# Fitting a helical minibinder to an acidic face of a HEPN domain protein

A protein surface that mixes carboxylates with exposed hydrophobic side chains poses a chemical problem. Covering the hydrophobic groups is favorable, but it can also strip water from the neighboring charges, which is costly unless they find new partners. The target here, a bacterial HEPN domain-containing protein, presented such a surface to a 66-residue minibinder.

Target sequence: MDNKDVAKEWFTIAEADLSSAEFLQNMQSMPTEIICYHCQQSAEKYLKGFLALNSEEIKRTHDLVTLSKECRKYDEDFETIEEDCLMLTDYGVNIRYPFPMDINESDMKVAIKSAHNIILKITS

Starting binder sequence: MTRDEKIAVRFSRRLERLSGQSEEDILIYARLFISRAALISPAAARTLADITVDFLPELRERRARQ

A model of the two together, with the target as the first chain:
Amino acid sequence: MDNKDVAKEWFTIAEADLSSAEFLQNMQSMPTEIICYHCQQSAEKYLKGFLALNSEEIKRTHDLVTLSKECRKYDEDFETIEEDCLMLTDYGVNIRYPFPMDINESDMKVAIKSAHNIILKITS
Amino acid sequence: MTRDEKIAVRFSRRLERLSGQSEEDILIYARLFISRAALISPAAARTLADITVDFLPELRERRARQ
């Protein structure tokens, strides 16, 4: 599989996570934690897709800050989304403990914005 | 606002969301967040450490009044 095929597979899976986050916002009892989780997953997979496109070996990390620093090696403009990565990375599975914090709607809106910023950088 | 100022504001809000947790858990969260922030901006990480040091005594005082 060449780099473009691998990246496309990552982007396809990542888009499914983004679509899930967007769809879940329409629920009567909006599941903020699940929406934030999908935002983080989408961003992670998009970042991994970008690295795959550039022939990088994909690390088994969920840390968006680490992934974004790797992406900067190929595109300096990833600096502009480092804050978004920092804000969003908490919502990955590896960070839930000890954080049974109540994720409110404001937190969720920030997570969604951050995910869109990261994705836009990668796809534009 | 500067990037470092945005990070500090967001971190402060996250600490407030954790104000119902144990100090040990709050500190675990803070250390992890600060270590990641240091990869972006060492100056921001220092500010976040200062915020954490100030937050814990304030939280203890609040809890003592309840």
């Amino acid at each position: 599989m060449d780099n473009k095929d691998v990246a496309k597979e990552w982007f396809t899976i990542a888009e499914a996570d983004l679509s899930s986050a967007e769809f879940l916002q329409n629920m009567q009892s909006m599941p903020t934690e699940i929406i934030c989780y999908h935002c983080q997953q989408s961003a992670e997979k998009y970042l991994k897709g970008f690295l795959a496109l550039n022939s990088e070996e994909i690390k088994r990390t969920h840390d968006l800050v680490t992934l974004s620093k790797e992406c900067r090696k190929y595109d300096e403009d990833f600096e502009t989304i480092e804050e978004d990565c920092l804000m969003l990375t908490d919502y990955g599975v590896n960070i839930r403990y000890p954080f049974p914090m109540d994720i409110n709607e404001s937190d969720m809106k920030v997570a969604i914005k951050s995910a869109h910023n990261i994705i836009l950088k990668i796809t534009s | 606002m500067t990037r470092d100022e945005k990070i500090a504001v967001r971190f402060s809000r996250r600490l407030e969301r954790l104000s119902g947790q144990s100090e040990e858990d709050i500190l675990i969260y803070a250390r992890l967040f600060i270590s990641r922030a240091a990869l972006i901006s060492p100056a921001a990480a220092r500010t976040l450490a200062d915020i954490t040091v100030d937050f814990l005594p304030e939280l203890r005082e609040r809890r003592a009044r309840q």

Every structure and outcome was computed, by modelling and comparing interfaces, and none was measured. Each round made two changes to the binder and was judged against the baseline, meaning the best design up to that point.

## The helical face around target Leu86

Round 1 made Ile7Val/Phe33Trp. Binder Ile7, in helix 1, had rested on target Leu86, and binder Phe33, in helix 2, on target Leu86 and Met87. Predicted binding deteriorated versus the baseline, so the starting design was kept. The variant had no reliable placement on the target. Valine may have left a gap, or the larger indole may have crowded the patch.

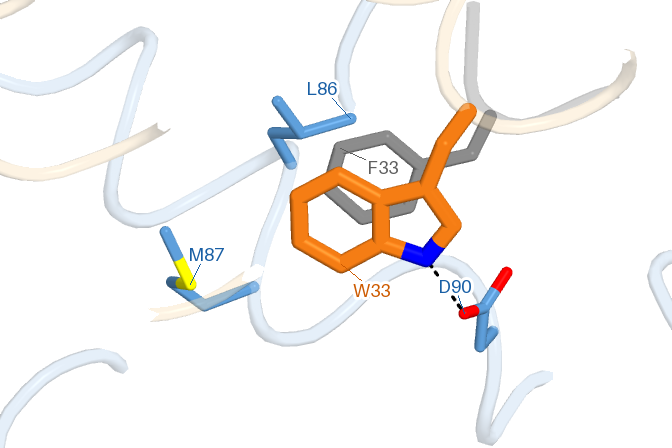
Phe33Trp is shown with the old side chain gray, the new one orange, and target Leu86, Met87 and Asp90 blue. Only one of the repeated predictions is pictured each time, with dashes for its possible hydrogen bonds; some don't hold up in repeat predictions, and the text doesn't count them.

Round 2 tried Ile7Lys/Ile40Asn. Both binder isoleucines had touched target Leu86, and Ile40, in helix 2, also met target Val65 and Glu82. In the model, binding moved downward relative to the baseline, and the pair was dropped. No dependable pose emerged. Polar groups are costly to bury, so these side chains were probably poor covers for a leucine and a valine.

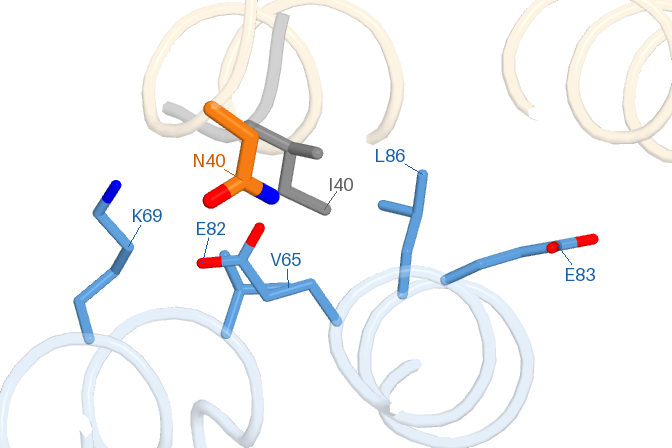
Ile40Asn is overlaid on the earlier pose, near target Val65, Glu82 and Leu86.

Round 3 changed two neighbors, Leu39His/Ile40His. Binder Leu39 had shared target Val65 with binder Ile40 and made a backbone hydrogen bond to target Lys69. The target was expected to be bound worse than by the baseline, which stayed in place. The binder's position became uncertain. Flat, polar imidazoles plausibly fitted this patch less well than branched hydrocarbon side chains.

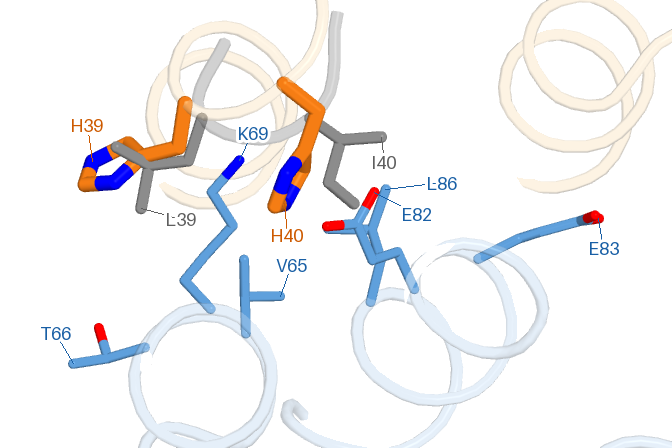
Leu39His/Ile40His is laid onto the earlier pose, beside target Val65, Lys69 and Leu86.

## The helical face and its borders

Round 4 introduced Lys6Glu/Asp25Pro. Binder Lys6, in helix 1, had lain against target Glu83, while binder Asp25, in helix 2, only grazed target Phe99. The variant's predicted grip was about as tight as before, and it was not adopted. Binder Glu6 put a like charge near target Glu83, and Pro25 made no lasting contact. Hydrogen bonds from binder Arg14 to target Tyr91 and binder Arg17 to target Asn104 also disappeared, suggesting that neither was essential.

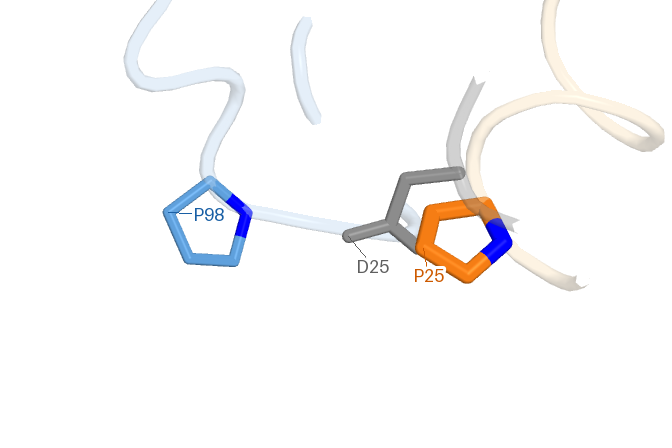
Asp25Pro is shown beside target Pro98.

Round 5 tested Ala37Val/Pro57Ala. Binder Ala37, in helix 2, had lightly brushed target Leu86, and binder Pro57, in helix 3, had no regular partner on the target. Versus the baseline, the variant was predicted to bind worse and was set aside. Its pose was unresolved, and the contacts did not explain the loss, although either change could have disturbed the binder's own packing.

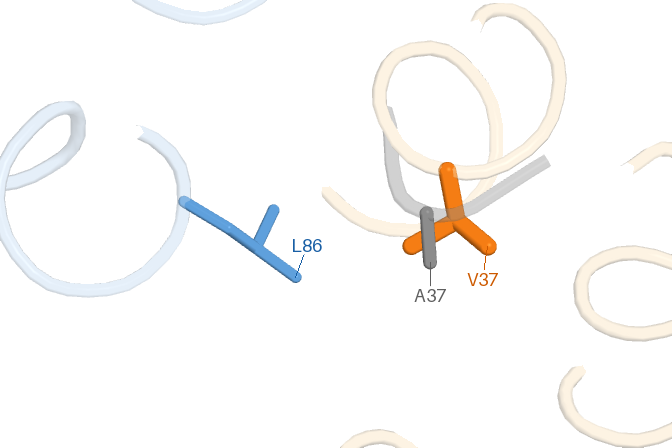
Ala37Val is shown next to target Leu86.

Round 6 made Lys6Met/Ile40Val, altering the binder's contact with target Glu83 and its cover over target Val65, Glu82 and Leu86. Computed binding deteriorated, and the baseline was retained. No trustworthy arrangement was found. Since binder position 6 had tolerated glutamate, suspicion fell on the shorter reach of valine, but methionine could not be cleared.

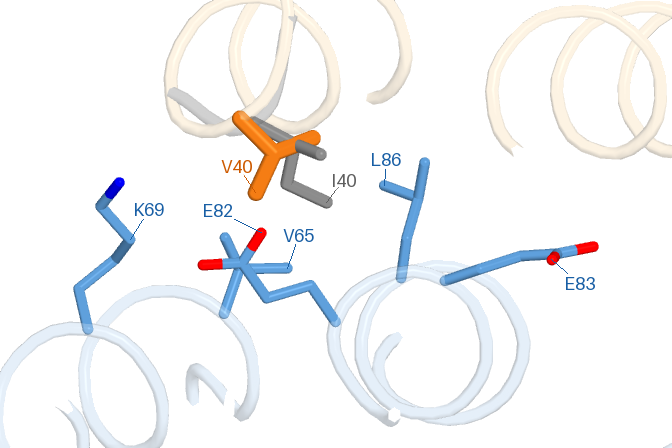
Ile40Val is superimposed on the earlier pose, with target Val65, Glu82 and Leu86.

Round 7 tried Arg10Asn/Gln21Tyr. Binder Arg10, in helix 1, had stretched across target Met87 and Val110, and binder Gln21, in the following loop, touched target Pro100. Modelled binding moved downward from the baseline, so neither change was kept. The complex could not be placed with confidence. Asparagine may have been too short, or tyrosine too bulky for the loop.

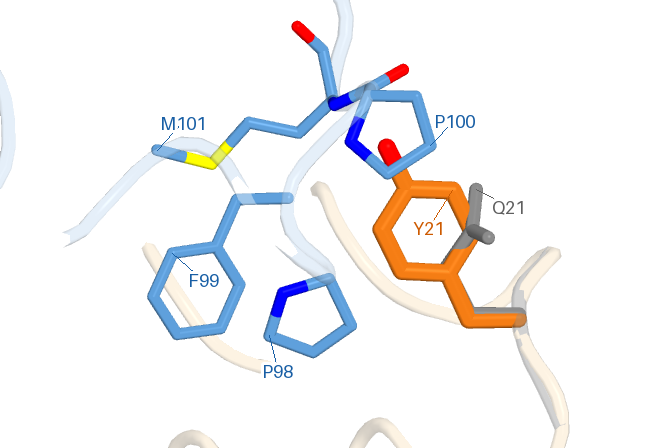
Gln21Tyr is overlaid on the earlier pose, alongside target Pro98, Phe99, Pro100 and Met101.

Round 8 introduced Ile7Asn/Ile28Arg. Binder Ile7 had leaned on target Leu86, whereas binder Ile28, in helix 2, had no persistent target contact. The target was predicted to be held less well than by the baseline, which was kept. There was no reliable pose to inspect. Valine, lysine and asparagine at binder position 7 had now all accompanied losses, consistent with a need for hydrophobic bulk, though none was tested alone.

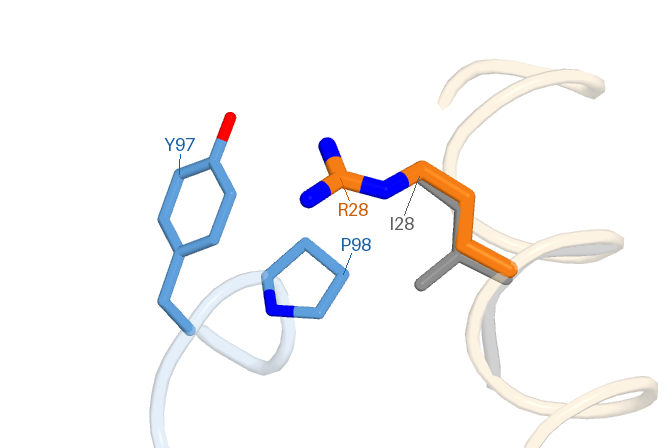
Ile28Arg is laid onto the earlier pose, near target Tyr97 and Pro98.

Round 9 combined Lys6Arg/Ile40Asn, replacing the lysine beside target Glu83 and the isoleucine over target Val65, Glu82 and Leu86. The variant's modelled grip was looser than before, and it was discarded. Its placement was again uncertain. Arginine preserved the positive charge, so the loss of hydrophobic surface at binder position 40 seemed the likelier cause.

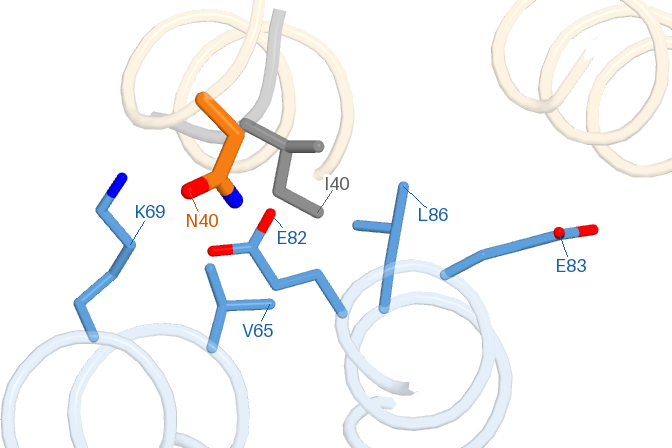
Ile40Asn is superimposed on the earlier pose, among target Val65, Lys69, Glu82 and Leu86.

## The target loop around Phe99

Round 10 made Asp25Asn/Leu32Arg, both in helix 2. Binder Asp25 had only skimmed target Phe99, and binder Leu32 scarcely reached target Ile95. Versus the baseline, this variant was predicted to bind far better, and it became the new baseline.

Binder Asn25 and Gln21 now settled against target Phe99, while binder Arg32 and Ile28 met target Tyr97. Binder Arg14 gave up its polar links to target Met87, Asp90 and Tyr91 for a salt bridge with target Asp107. Closer packing along the loop probably helped, as may the removal of a negative charge and the addition of a positive one opposite an acidic surface. The credit belonged to the pair.

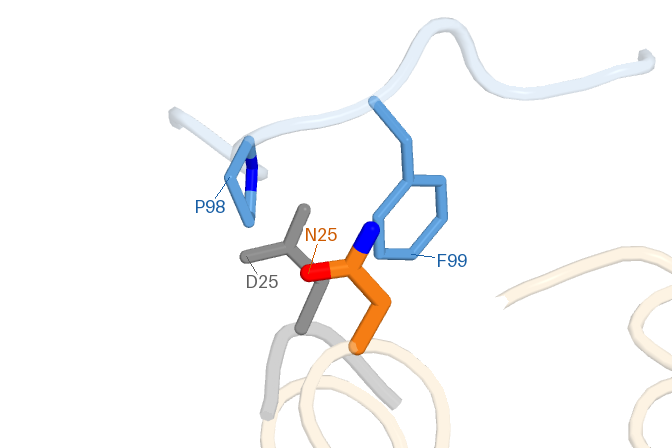
Asp25Asn is shown with target Pro98 and Phe99.

Round 11 tested Leu18Trp/Ile40Tyr. In the new baseline, binder Leu18, in helix 1, lay on target Phe99, and binder Ile40 still covered target Val65, Glu82 and Leu86. Predicted binding deteriorated sharply, and the baseline stood. No credible pose remained. Large aromatic rings may have overfilled spaces suited to aliphatic side chains, which would make shape matter as well as hydrophobicity.

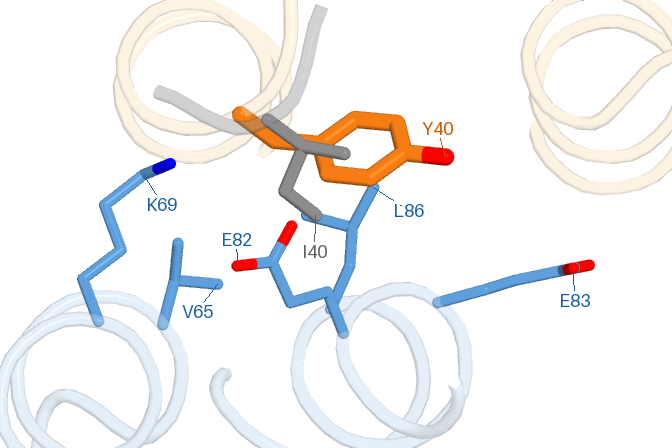
Ile40Tyr is shown near target Val65, Glu82 and Leu86.

## Binder helix 1 opposite target Met87 and Asp107

Round 12 tried Arg10Tyr/Asn25Met. Binder Arg10 had contacted target Met87 and Val110, and binder Asn25 target Phe99. In the model, binding moved neither clearly up nor down, so the baseline was unchanged.

Binder Tyr10 kept the old packing and added hydrogen bonds to target Tyr91 and the backbone of target Met87. Binder Met25 spanned target Pro98 and Phe99. Elsewhere, binder Lys6 gained a salt bridge with target Glu83, while binder Arg17 lost one with target Asp107. Gains and losses may have cancelled, particularly as a new hydrogen bond often just replaces one to water.

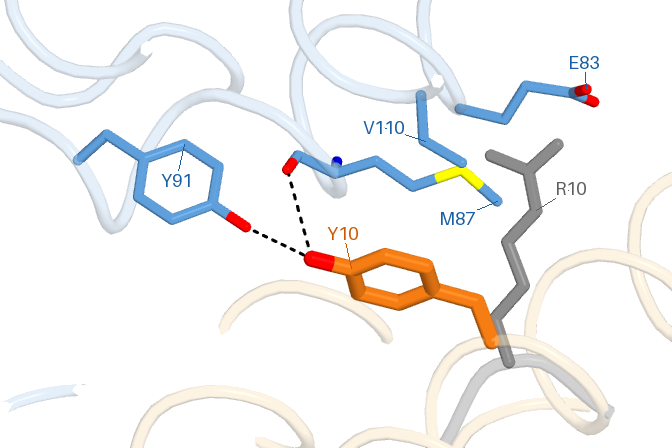
Arg10Tyr is shown among target Met87, Tyr91 and Val110.

Round 13 introduced Arg10Lys/Gln21Val. The arginine had rested on target Met87 and Val110, and the glutamine on target Phe99. The target was expected to be bound far worse than by the baseline, and both changes were dropped. The variant found no well-defined position. Because binder position 10 had accepted tyrosine, valine was the stronger suspect; its short, branched side chain may have lost contact or reshaped the binder's loop.

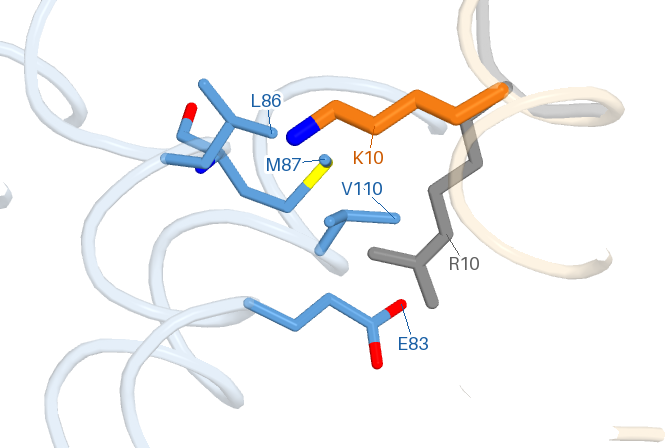
Arg10Lys is overlaid on the earlier pose, beside target Leu86, Met87 and Val110.

Round 14 made Arg10Glu/Arg17Lys. Binder Arg10 had lain across target Met87 and Val110. Binder Arg17, farther along helix 1, had formed salt bridges with target Asp102 and Asp107 and a hydrogen bond to the Asp102 backbone. The variant's predicted grip was tighter than before, and it became the baseline.

Binder Lys17 kept the backbone bond and the bridge to target Asp107, and also touched target Met101. Binder Glu10 stayed on target Met87, despite the like charge of target Asp107 nearby. Binder Arg13 now paired with that aspartate, while binder Arg14 returned to target Asp90 and the Met87 backbone. The benefit may have come from this redistribution of charge partners, though neither change was isolated.

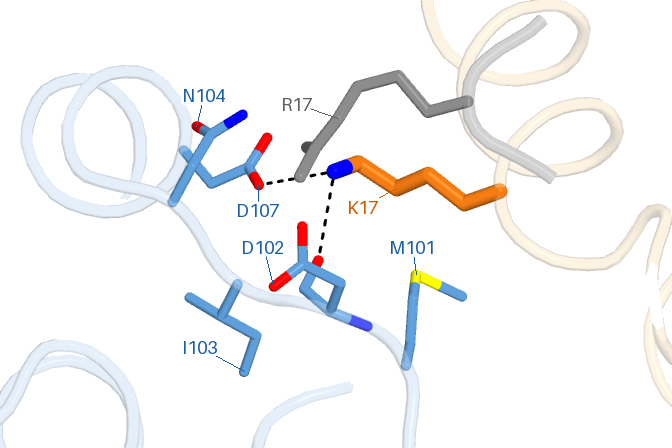
Arg17Lys is shown with target Met101, Asp102 and Asp107.

Round 15 tested Arg13Asn/Arg14Tyr. Binder Arg13 had paired with target Asp107, and binder Arg14 had engaged target Asp90, Met101 and the Met87 backbone. Versus the baseline, the variant was computed to bind worse and was not kept. It adopted a different pose, with Asn13 on target Phe23 and Tyr14 against target Phe23, Leu24 and His38, hydrogen bonding to the histidine. Removing both positive charges probably weakened the preference for the acidic site.

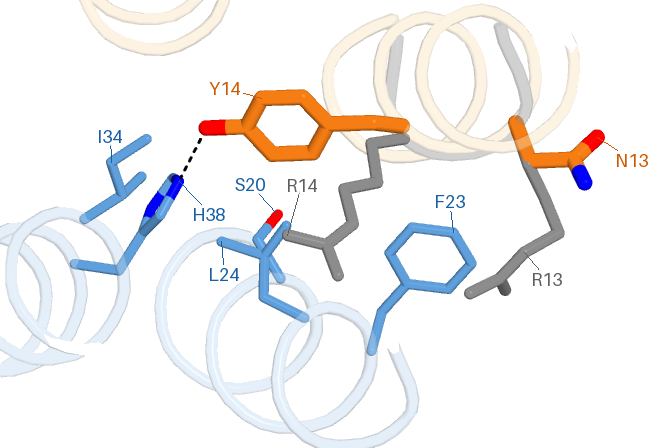
Arg13Asn/Arg14Tyr is shown near target Phe23, Leu24 and His38, with the old binder laid onto the new pose.

## Binder helix 2 opposite target Asp63 and Asp90

Round 16 tried Leu18Ile/Arg36Thr. Binder Leu18 had touched target Phe99 and Met101. Binder Arg36 had lain along target Val65 and Thr89 and formed salt bridges with target Asp63 and Asp90. Modelled binding deteriorated greatly, leaving the baseline in place. Ile18 kept the leucine's partners, whereas Thr36 touched target Val65 and Leu86 and made no salt bridges. Leaving target carboxylates without that arginine was the likelier cause.

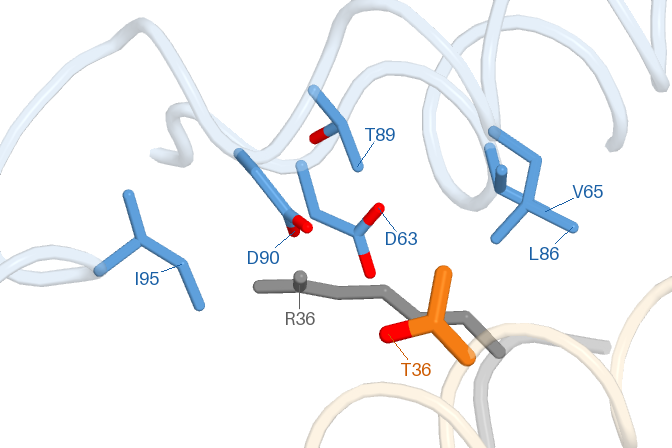
Arg36Thr is shown among target Asp63, Val65, Leu86 and Asp90.

Round 17 introduced Tyr29Phe/Ile51Glu. Binder Tyr29 had hydrogen bonded to target Asp90 and rested against both it and target Met101. Binder Ile51, in helix 3, had no stable target contact. Predicted binding moved upward, and the variant became the baseline.

Phe29 only grazed target Asp90, and Glu51 found no steady partner on the target. Binder Arg32, however, gained a salt bridge with target Asp90 and contact with target Asn94, while binder Arg14 lost its bridge to the same aspartate. Removing the hydroxyl may have opened the carboxylate to Arg32, although an indirect contribution from Glu51 could not be excluded.

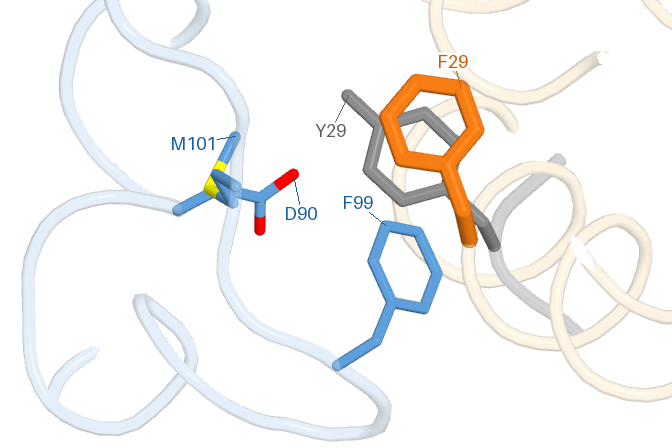
Tyr29Phe is shown beside target Asp90, Phe99 and Met101.

Round 18 made Asn25Asp/Arg32Gly. Binder Asn25 had sat against target Pro98 and Phe99. Binder Arg32 had paired with target Asp90, touched target Asn94 and hydrogen bonded to the backbone of target Tyr97. The target was predicted to be bound far worse than by the baseline, which was retained. No dependable pose was obtained. Glycine removed the arginine side chain and may have loosened helix 2, while aspartate restored a negative charge facing an acidic target.

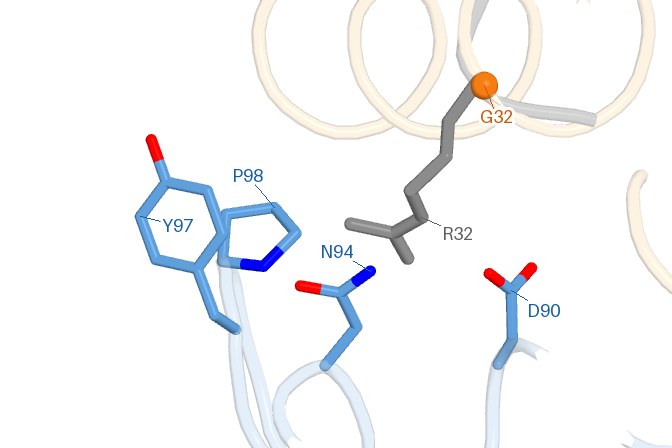
Arg32Gly is laid onto the earlier pose, with target Asp90, Asn94 and Tyr97.

## The whole interface

The best design came from round 17 and was predicted to bind far better than the start. It carried Arg10Glu/Arg17Lys/Asp25Asn/Tyr29Phe/Leu32Arg/Ile51Glu.

Final binder sequence: MTRDEKIAVEFSRRLEKLSGQSEENILIFARRFISRAALISPAAARTLADETVDFLPELRERRARQ

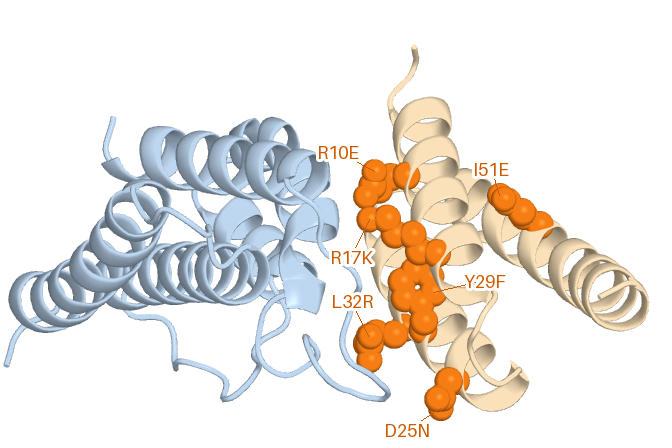
The final complex is shown with the target pale blue, the binder pale orange, and side chains that differ from the start as orange spheres.

The predictions favored a closely fitted hydrophobic patch, with binder Ile7, Phe33, Leu39 and Ile40 covering target Leu86 and Val65. Around it they favored long, positive side chains: binder Arg36 at target Asp63, Arg32 at target Asp90, and Arg13 and Lys17 at target Asp107. Binder Arg14 bonded to the target Met87 backbone, and binder Arg3, never varied, paired with target Glu79. Along target Pro98 and Phe99, the preferred side chains were uncharged, namely binder Leu18, Gln21, Asn25 and Ile28. Binder position 29 did not need a hydroxyl in the final setting, and positions 6 and 10 each tolerated a reversal of charge.

Because changes came in pairs, advice about any single position remained an inference. Within that limit, the predictions argued against polar or smaller residues at binder positions 7 and 40, bulkier rings in the hydrophobic patch, tyrosine or valine in place of binder Gln21, and uncharged replacements for the arginines facing the target's aspartates.